Biochemist: The target is cytochrome c from an Acidobacteriota bacterium: MRVPSVVFMVMLLTAGPARAQEPQVFGDLAEVMRGILFPNSNILFDAQTNNPDDPVEAVEGDSTSERFANIYTGWEALENAAVALVESANLIELPRNCELNEEEAGRIGAPAPVEREDWQQYVAGLRAAGQRAYEWAQARVYDDFDVILMTGDVAEACSNCHGVYRDSYTDPPTPRCTPPAED

The starting minibinder is: KRDIKAQLIRFAEKLLANPDFTEEQHALFQRALDYLKNNDLDPMQVADPEFRELLRRVKDEAGDVEPSDV

The predicted pose of the binder on its target:
């Protein structure tokens, strides 16, 4: 009996192909939007009025955030904000629960419909806008045209998805992440 | 504090005053100037793809002429 051969065959059978772990969803869609996309988009939009070659210093204070307010400023802050947009596209590709409005008590939040073609197109648009913002920030060249083109690309990417999947003020309100009617 | 709308308006006016551009180029620059005068440049307005296309074309056609601050 060849024990080494049996152990080798068992090890080959137990080392299946699914070695990589699937990405885990931690936060819901609203938390990703509010915690990551919203503040970083605002950093990019501020470049229209604040030239990163001469960054405006925040007033320092006693809290931790206030003590460190001026560590990462100017072009580096814009580059970091663009990275946050690109990485957030990866986060919203995953089927995160959408927050339901509070008036639908007892409903469990539905996962974002990430398998839909239009969802995938909006995510690709966000990724592309973030990548263009990153390239713009990396160039370290401030031009009035380019900053408007960059911020407009970001704003359009947000608006395209929000125009379909953000909650509505209709009566009754449409919950977040509700796919368009088929017809 | 930057006034990017006023700077772009002055740049479009500089391009329109330059006789070396063709009549077609001046028509493009005039459309951009008219848009800038009639619209604000907040994030919702700059999301307009028509506006961004006008600006991109103006930049491309303007070539080496650069904006200047006043």
């Amino acid at each position: 009996m060849r024990v080494p051969s049996v152990v080798f065959m068992v090890m080959l059978l137990t080392a299946g192909p699914a070695r990589a772990q699937e990405p885990q969803v931690f936060g819901d869609l609203a938390e990703v939007m509010r915690g990551i996309l919203f503040p970083n988009s605002n950093i990019l939009f501020d470049a229209q009025t604040n030239n990163p070659d001469d960054p405006v210093e925040a007033v320092e204070g006693d809290s931790t955030s206030e003590r460190f307010a001026n560590i990462y400023t100017g072009w580096e802050a814009l580059e970091n904000a663009a990275v946050a947009l690109v990485e957030s596209a990866n986060l919203i590709e995953l089927p995160r629960n959408c927050e339901l409005n509070e008036e639908e008590a007892g409903r469990i939040g539905a996962p974002a419909p990430v398998e839909r073609e239009d969802w995938q197109q909006y995510v690709a648009g966000l990724r592309a806008a973030g990548q263009r913002a990153y390239e713009w920030a990396q160039a370290r060249v401030y031009d009035d045209f380019d900053v408007i083109l960059m911020t407009g690309d970001v704003a359009e990417a947000c608006s395209n998805c929000h125009g379909v999947y953000r909650d509505s003020y209709t009566d009754p309100p449409t919950p977040r992440c509700t796919p368009p009617a088929e017809d | 504090k930057r006034d990017i709308k006023a700077q772009l308006i002055r740049f479009a006016e500089k391009l329109l005053a330059n006789p070396d551009f063709t009549e077609e180029q001046h028509a493009l620059f005039q459309r951009a100037l008219d848009y800038l005068k009639n619209n604000d440049l907040d994030p919702m307005q700059v999301a307009d793809p028509e506006f961004r296309e006008l600006l991109r074309r103006v930049k491309d056609e303007a070539g080496d002429v650069e904006p200047s601050d006043v």

All structures and binding outcomes here are predictions, with no affinity measurements behind them.

What does P43L do in the binder's third helix?

Structural biologist: Pro43 has no contacts to assign, because the starting binder cannot be placed reliably. The mutation is predicted to strengthen binding greatly, making this design the parent. Leu43 rests against target Phe45, probably adding hydrophobic contact while relieving proline's strain on the helix.

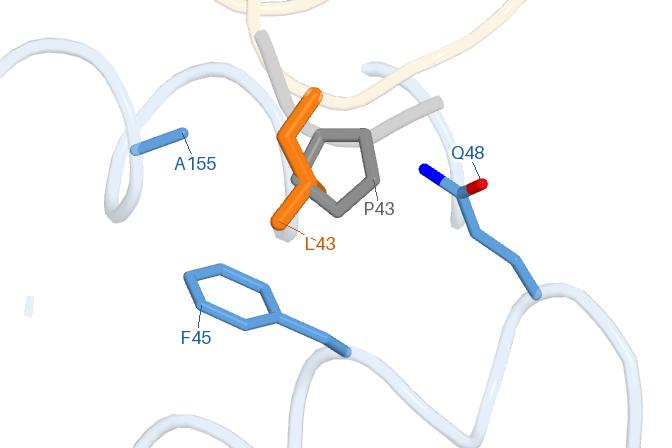
P43L near target Phe45, Gln48 and Ala155, with the old side chain gray, the new orange and target residues blue. In every panel, a dashed line is a polar contact in that particular model; only those that persist from model to model count as bonds in the text.

Biochemist: And I4F, in the first helix?

Structural biologist: Ile4 nestles among target Gln48, Asp144, Val147 and Ile148. Phenylalanine ranks far worse, leaving no dependable pose. Its ring may be too bulky for that niche.

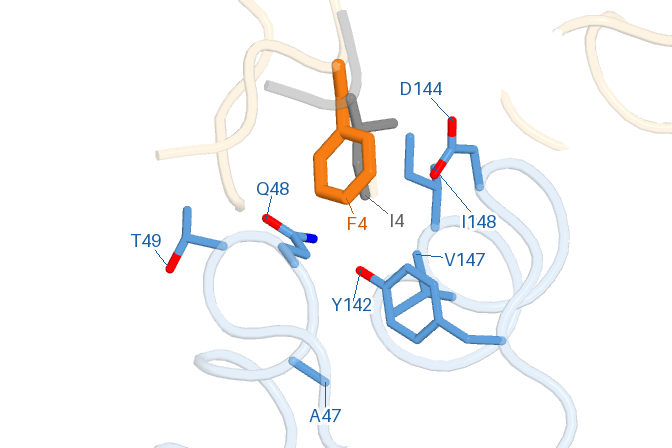
I4F amid target Gln48, Asp144, Val147 and Ile148.

Biochemist: What about A47G, in the third helix?

Structural biologist: Ala47 lies against target Ala155 and Glu156. Glycine is expected to hurt badly, and the placement becomes uncertain. Losing the methyl group may cost this parent both contact and helix stability.

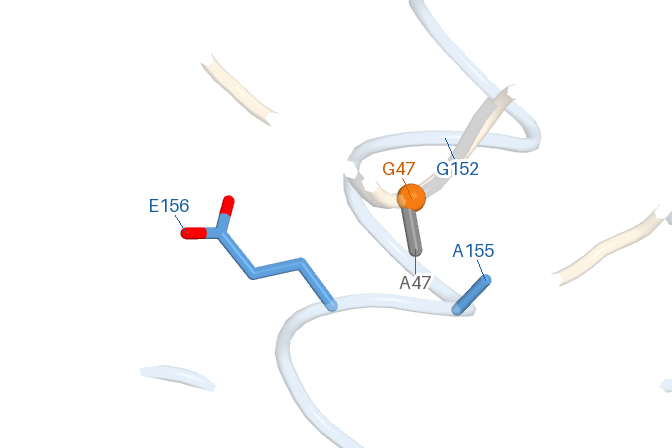
A47G beside target Gly152, Ala155 and Glu156.

Biochemist: Suppose we combine I4V, L43Y and K59R?

Structural biologist: Ile4 fills its niche, Leu43 meets target Phe45, and fourth-helix Lys59 touches target Phe145 and forms salt bridges with Asp143 and Asp146. The combination ranks worse. Arg59 keeps those partners, Tyr43 adds target Ala155, and other contacts appear, including a salt bridge from binder Arg52 to target Asp153. But Val4 loses target Val147, so an underfilled niche is one possible cause.

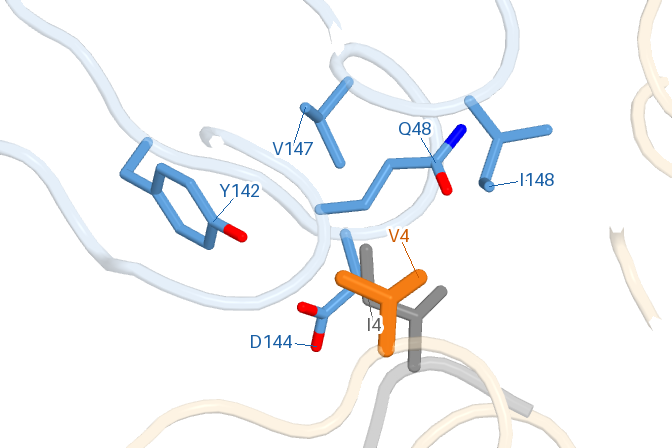
I4V amid target Gln48, Asp144, Val147 and Ile148.

Biochemist: How about F11W, Q45M and A47N?

Structural biologist: Phe11, in the first helix, touches target Phe145. Binder Gln45 has no lasting contact, and Ala47 faces target Ala155 and Glu156. This is expected to be a much weaker binder, with no trustworthy pose. Tryptophan or asparagine could crowd the interface, though neither is tested alone.

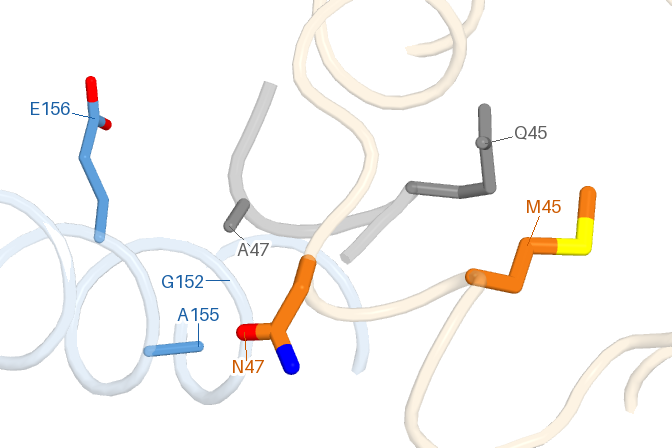
A47N and Q45M, with target Gly152, Ala155 and Glu156.

Biochemist: And I4R, F11N, R52K and K59L together?

Structural biologist: Ile4 and Phe11 supply hydrophobic contact, and Lys59 pairs with the target's aspartates. Fourth-helix Arg52 lies along target Leu149 and Gly152, hydrogen-bonds to the Gly152 backbone and forms a salt bridge with Glu156. The set is predicted to weaken binding sharply, and no clear pose emerges. Burying charge, removing an aromatic ring and disrupting salt bridges could all contribute.

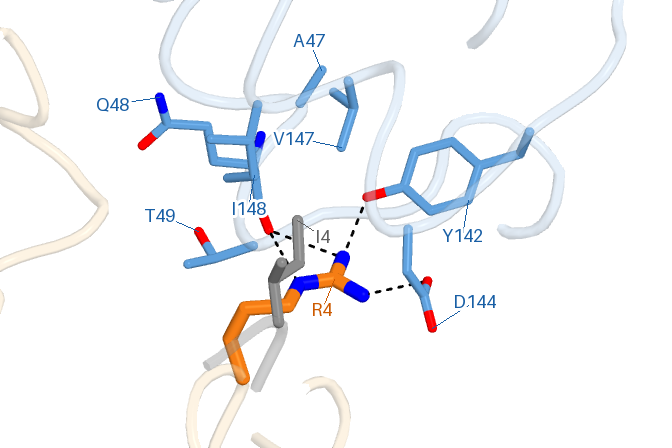
I4R amid target Gln48, Asp144, Val147 and Ile148.

Biochemist: What happens with Q7Y, V46Y and F51W?

Structural biologist: Gln7, in the first helix, grazes target Asp144. Val46, in the third, sits against target Ile148 and Gly152, and Phe51, in the fourth, skims Ile148. The design ranks far worse and cannot be positioned with confidence. Three larger side chains may overfill the space between the proteins.

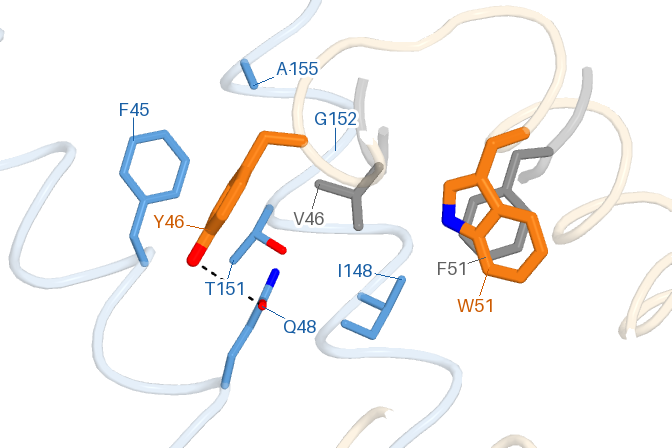
V46Y and F51W near target Ile148 and Gly152.

Biochemist: What about Q7H alone?

Structural biologist: From Gln7's faint contact with target Asp144, the switch leaves predicted binding about unchanged, so the parent stays. His7 makes a similarly marginal contact, which may explain the tolerance.

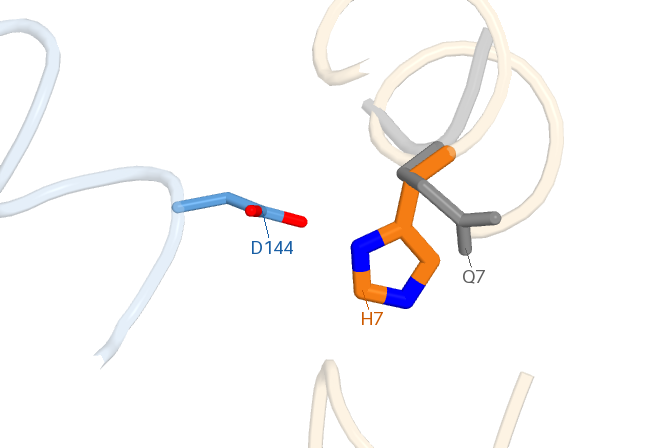
Q7H beside target Asp144.

Biochemist: And Q7H with R2H, N38A and P49S?

Structural biologist: Arg2, in the N-terminal loop, touches target Thr49 and Tyr142, shares a backbone hydrogen bond with Thr49 and forms a salt bridge with Asp144. Gln7 grazes that aspartate, second-helix Asn38 has no steady partner, and fourth-helix Pro49 leans on target Glu156.

Together they are expected to help, and all four enter the parent. His2 trades the salt bridge for a hydrogen bond and keeps the rest, while binder Leu8 gains target Asp144. His7 remains marginal, Ala38 makes no contact, and Ser49 only brushes Glu156. The fit around Asp144 may improve, but no single mutation can take the credit.

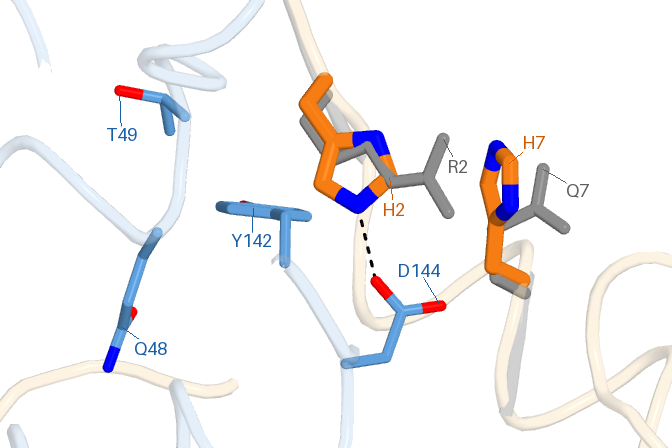
R2H and Q7H near target Thr49, Tyr142 and Asp144.

Biochemist: How do E23D, Q45V and A47G fare?

Structural biologist: Binder Glu23, in the second helix, and Gln45 lack stable target contacts, while Ala47 meets target Ala155 and Glu156. The design ranks about level and is not kept. Gly47 only skims those two and Gly152, but binder Leu41 gains a backbone hydrogen bond to target Gln48, and Leu43 reaches Ala155. These may compensate, so glycine's cost seems to depend on context.

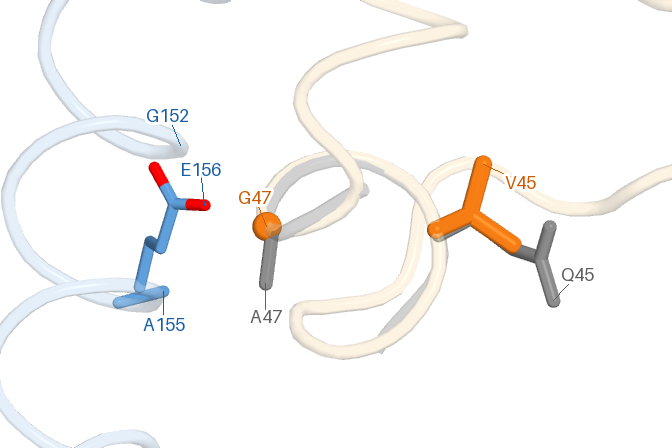
A47G and Q45V, with target Gly152, Ala155 and Glu156.

Biochemist: And A47G with S49P and D60E?

Structural biologist: Ala47 has the same partners, Ser49 brushes target Glu156, and fourth-helix Asp60 makes no steady contact. This one is expected to be a weaker binder. Pro49 regains Glu156 and Glu60 stays unengaged, while Gly47 again touches only lightly, perhaps without compensation this time.

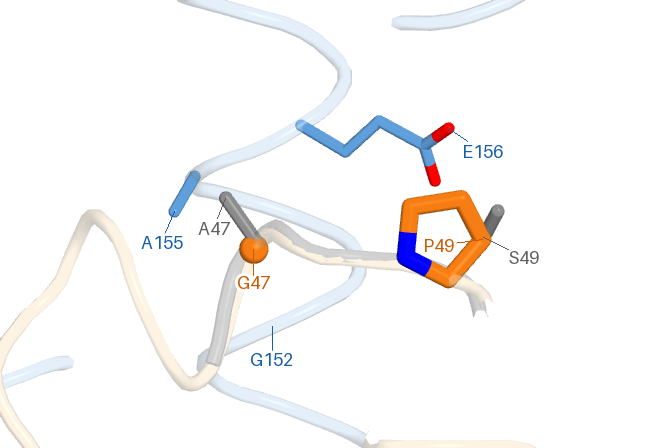
A47G and S49P beside target Gly152, Ala155 and Glu156.

Biochemist: What of E13Q, Y35F, F51V and E53D?

Structural biologist: Binder Glu13, Tyr35 and Glu53, in the first, second and fourth helices, have no regular target partners, and Phe51 just reaches target Ile148. The mutations are predicted to weaken binding severely, leaving the pose unresolved. Target contacts hardly explain that; shrinking Phe51 might disturb the binder's own core.

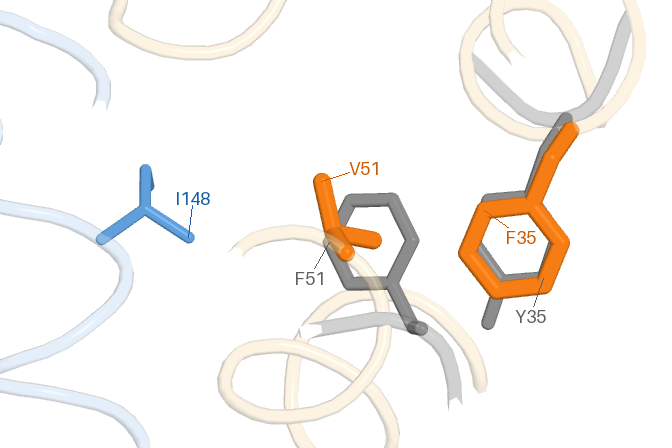
F51V and Y35F overlaid on the parent's pose, with target Ile148.

Biochemist: How about A12V, R31E and D48R?

Structural biologist: Ala12 in the first helix, Arg31 in the second and Asp48 in a loop all lack persistent target contacts. The design ranks better and becomes the parent. The new residues lack them too, so contacts do not explain the gain.

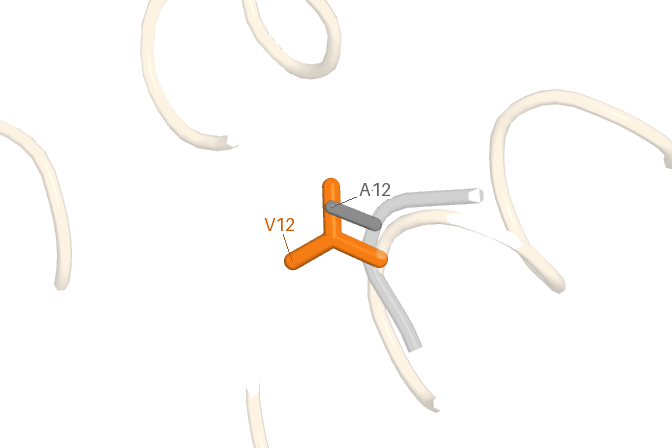
A12V, with no target residue close enough to draw.

Biochemist: What does S49P do alone?

Structural biologist: Ser49 lightly touches target Glu156. Proline is expected to make little difference, and the parent stands. Pro49 sits more fully against Glu156, but binder His7 loses a hydrogen bond it makes to target Asp144 in this parent, possibly offsetting that.

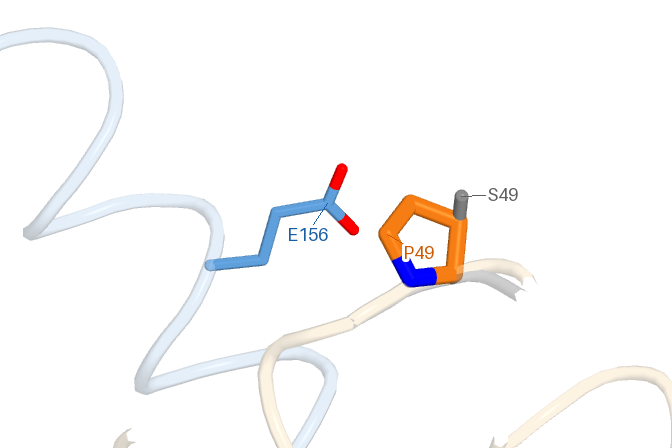
S49P beside target Glu156.

Biochemist: And S49P with F21Y and E66T?

Structural biologist: Ser49 grazes target Glu156, while the binder's loop residues Phe21 and Glu66 have no settled partners. The trio is predicted to strengthen binding and is kept. Pro49 meets Glu156, Tyr21 stays unengaged, and Thr66 brushes target Asp143. Binder Pro67 gains target Asp144 and Phe145, although Lys59 loses its Asp143 salt bridge. Removing Glu66's negative charge may let the tail approach this acidic patch, though that mutation is not isolated.

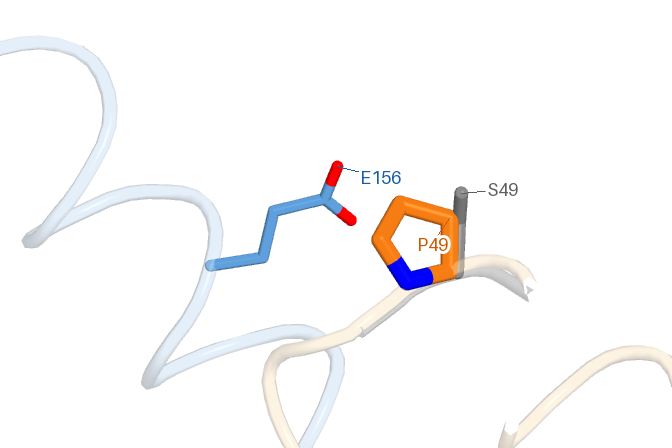
S49P next to target Glu156.

Biochemist: Which design is best overall?

Structural biologist: That one, which ranks far better than the start and has a confidently predicted interface: KHDIKAHLIRFVEKLLANPDYTEEQHALFQEALDYLKANDLDLMQVARPEFRELLRRVKDEAGDVTPSDV

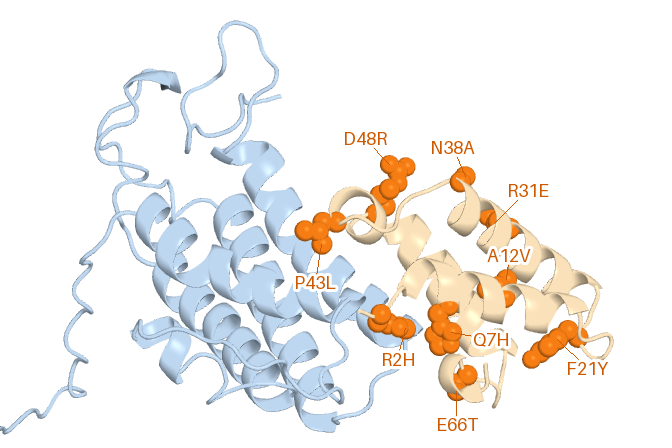
The final complex, with the target pale blue, the binder pale orange and side chains that differ from the start as orange spheres.

Biochemist: So what does this target want from a binder?

Structural biologist: The predictions favor hydrophobic side chains of the right size along the target helix running from Asp144 to Glu156. Binder Ile4 fits beside Val147 and Ile148, while binder Leu8, Phe11, Leu55, Val58 and Pro67 surround Phe145. The binder's compact Val46 and Ala47 lie against Gly152 and Ala155, respectively, and its Leu43 covers target Phe45.

Around that core, they favor polar partners: binder Arg52 and Lys59 for target Glu156 and Asp146, His2 and His7 for target Asp144, and the binder's N-terminus for hydrogen bonds to target Thr49 and Asn50.

They argue against proline at binder position 43, a ring at 4 and, in most settings, glycine at 47. With less certainty, since these come in combinations, avoid shrinking or charging position 4, enlarging 46 or 47, and replacing Phe11 or Phe51.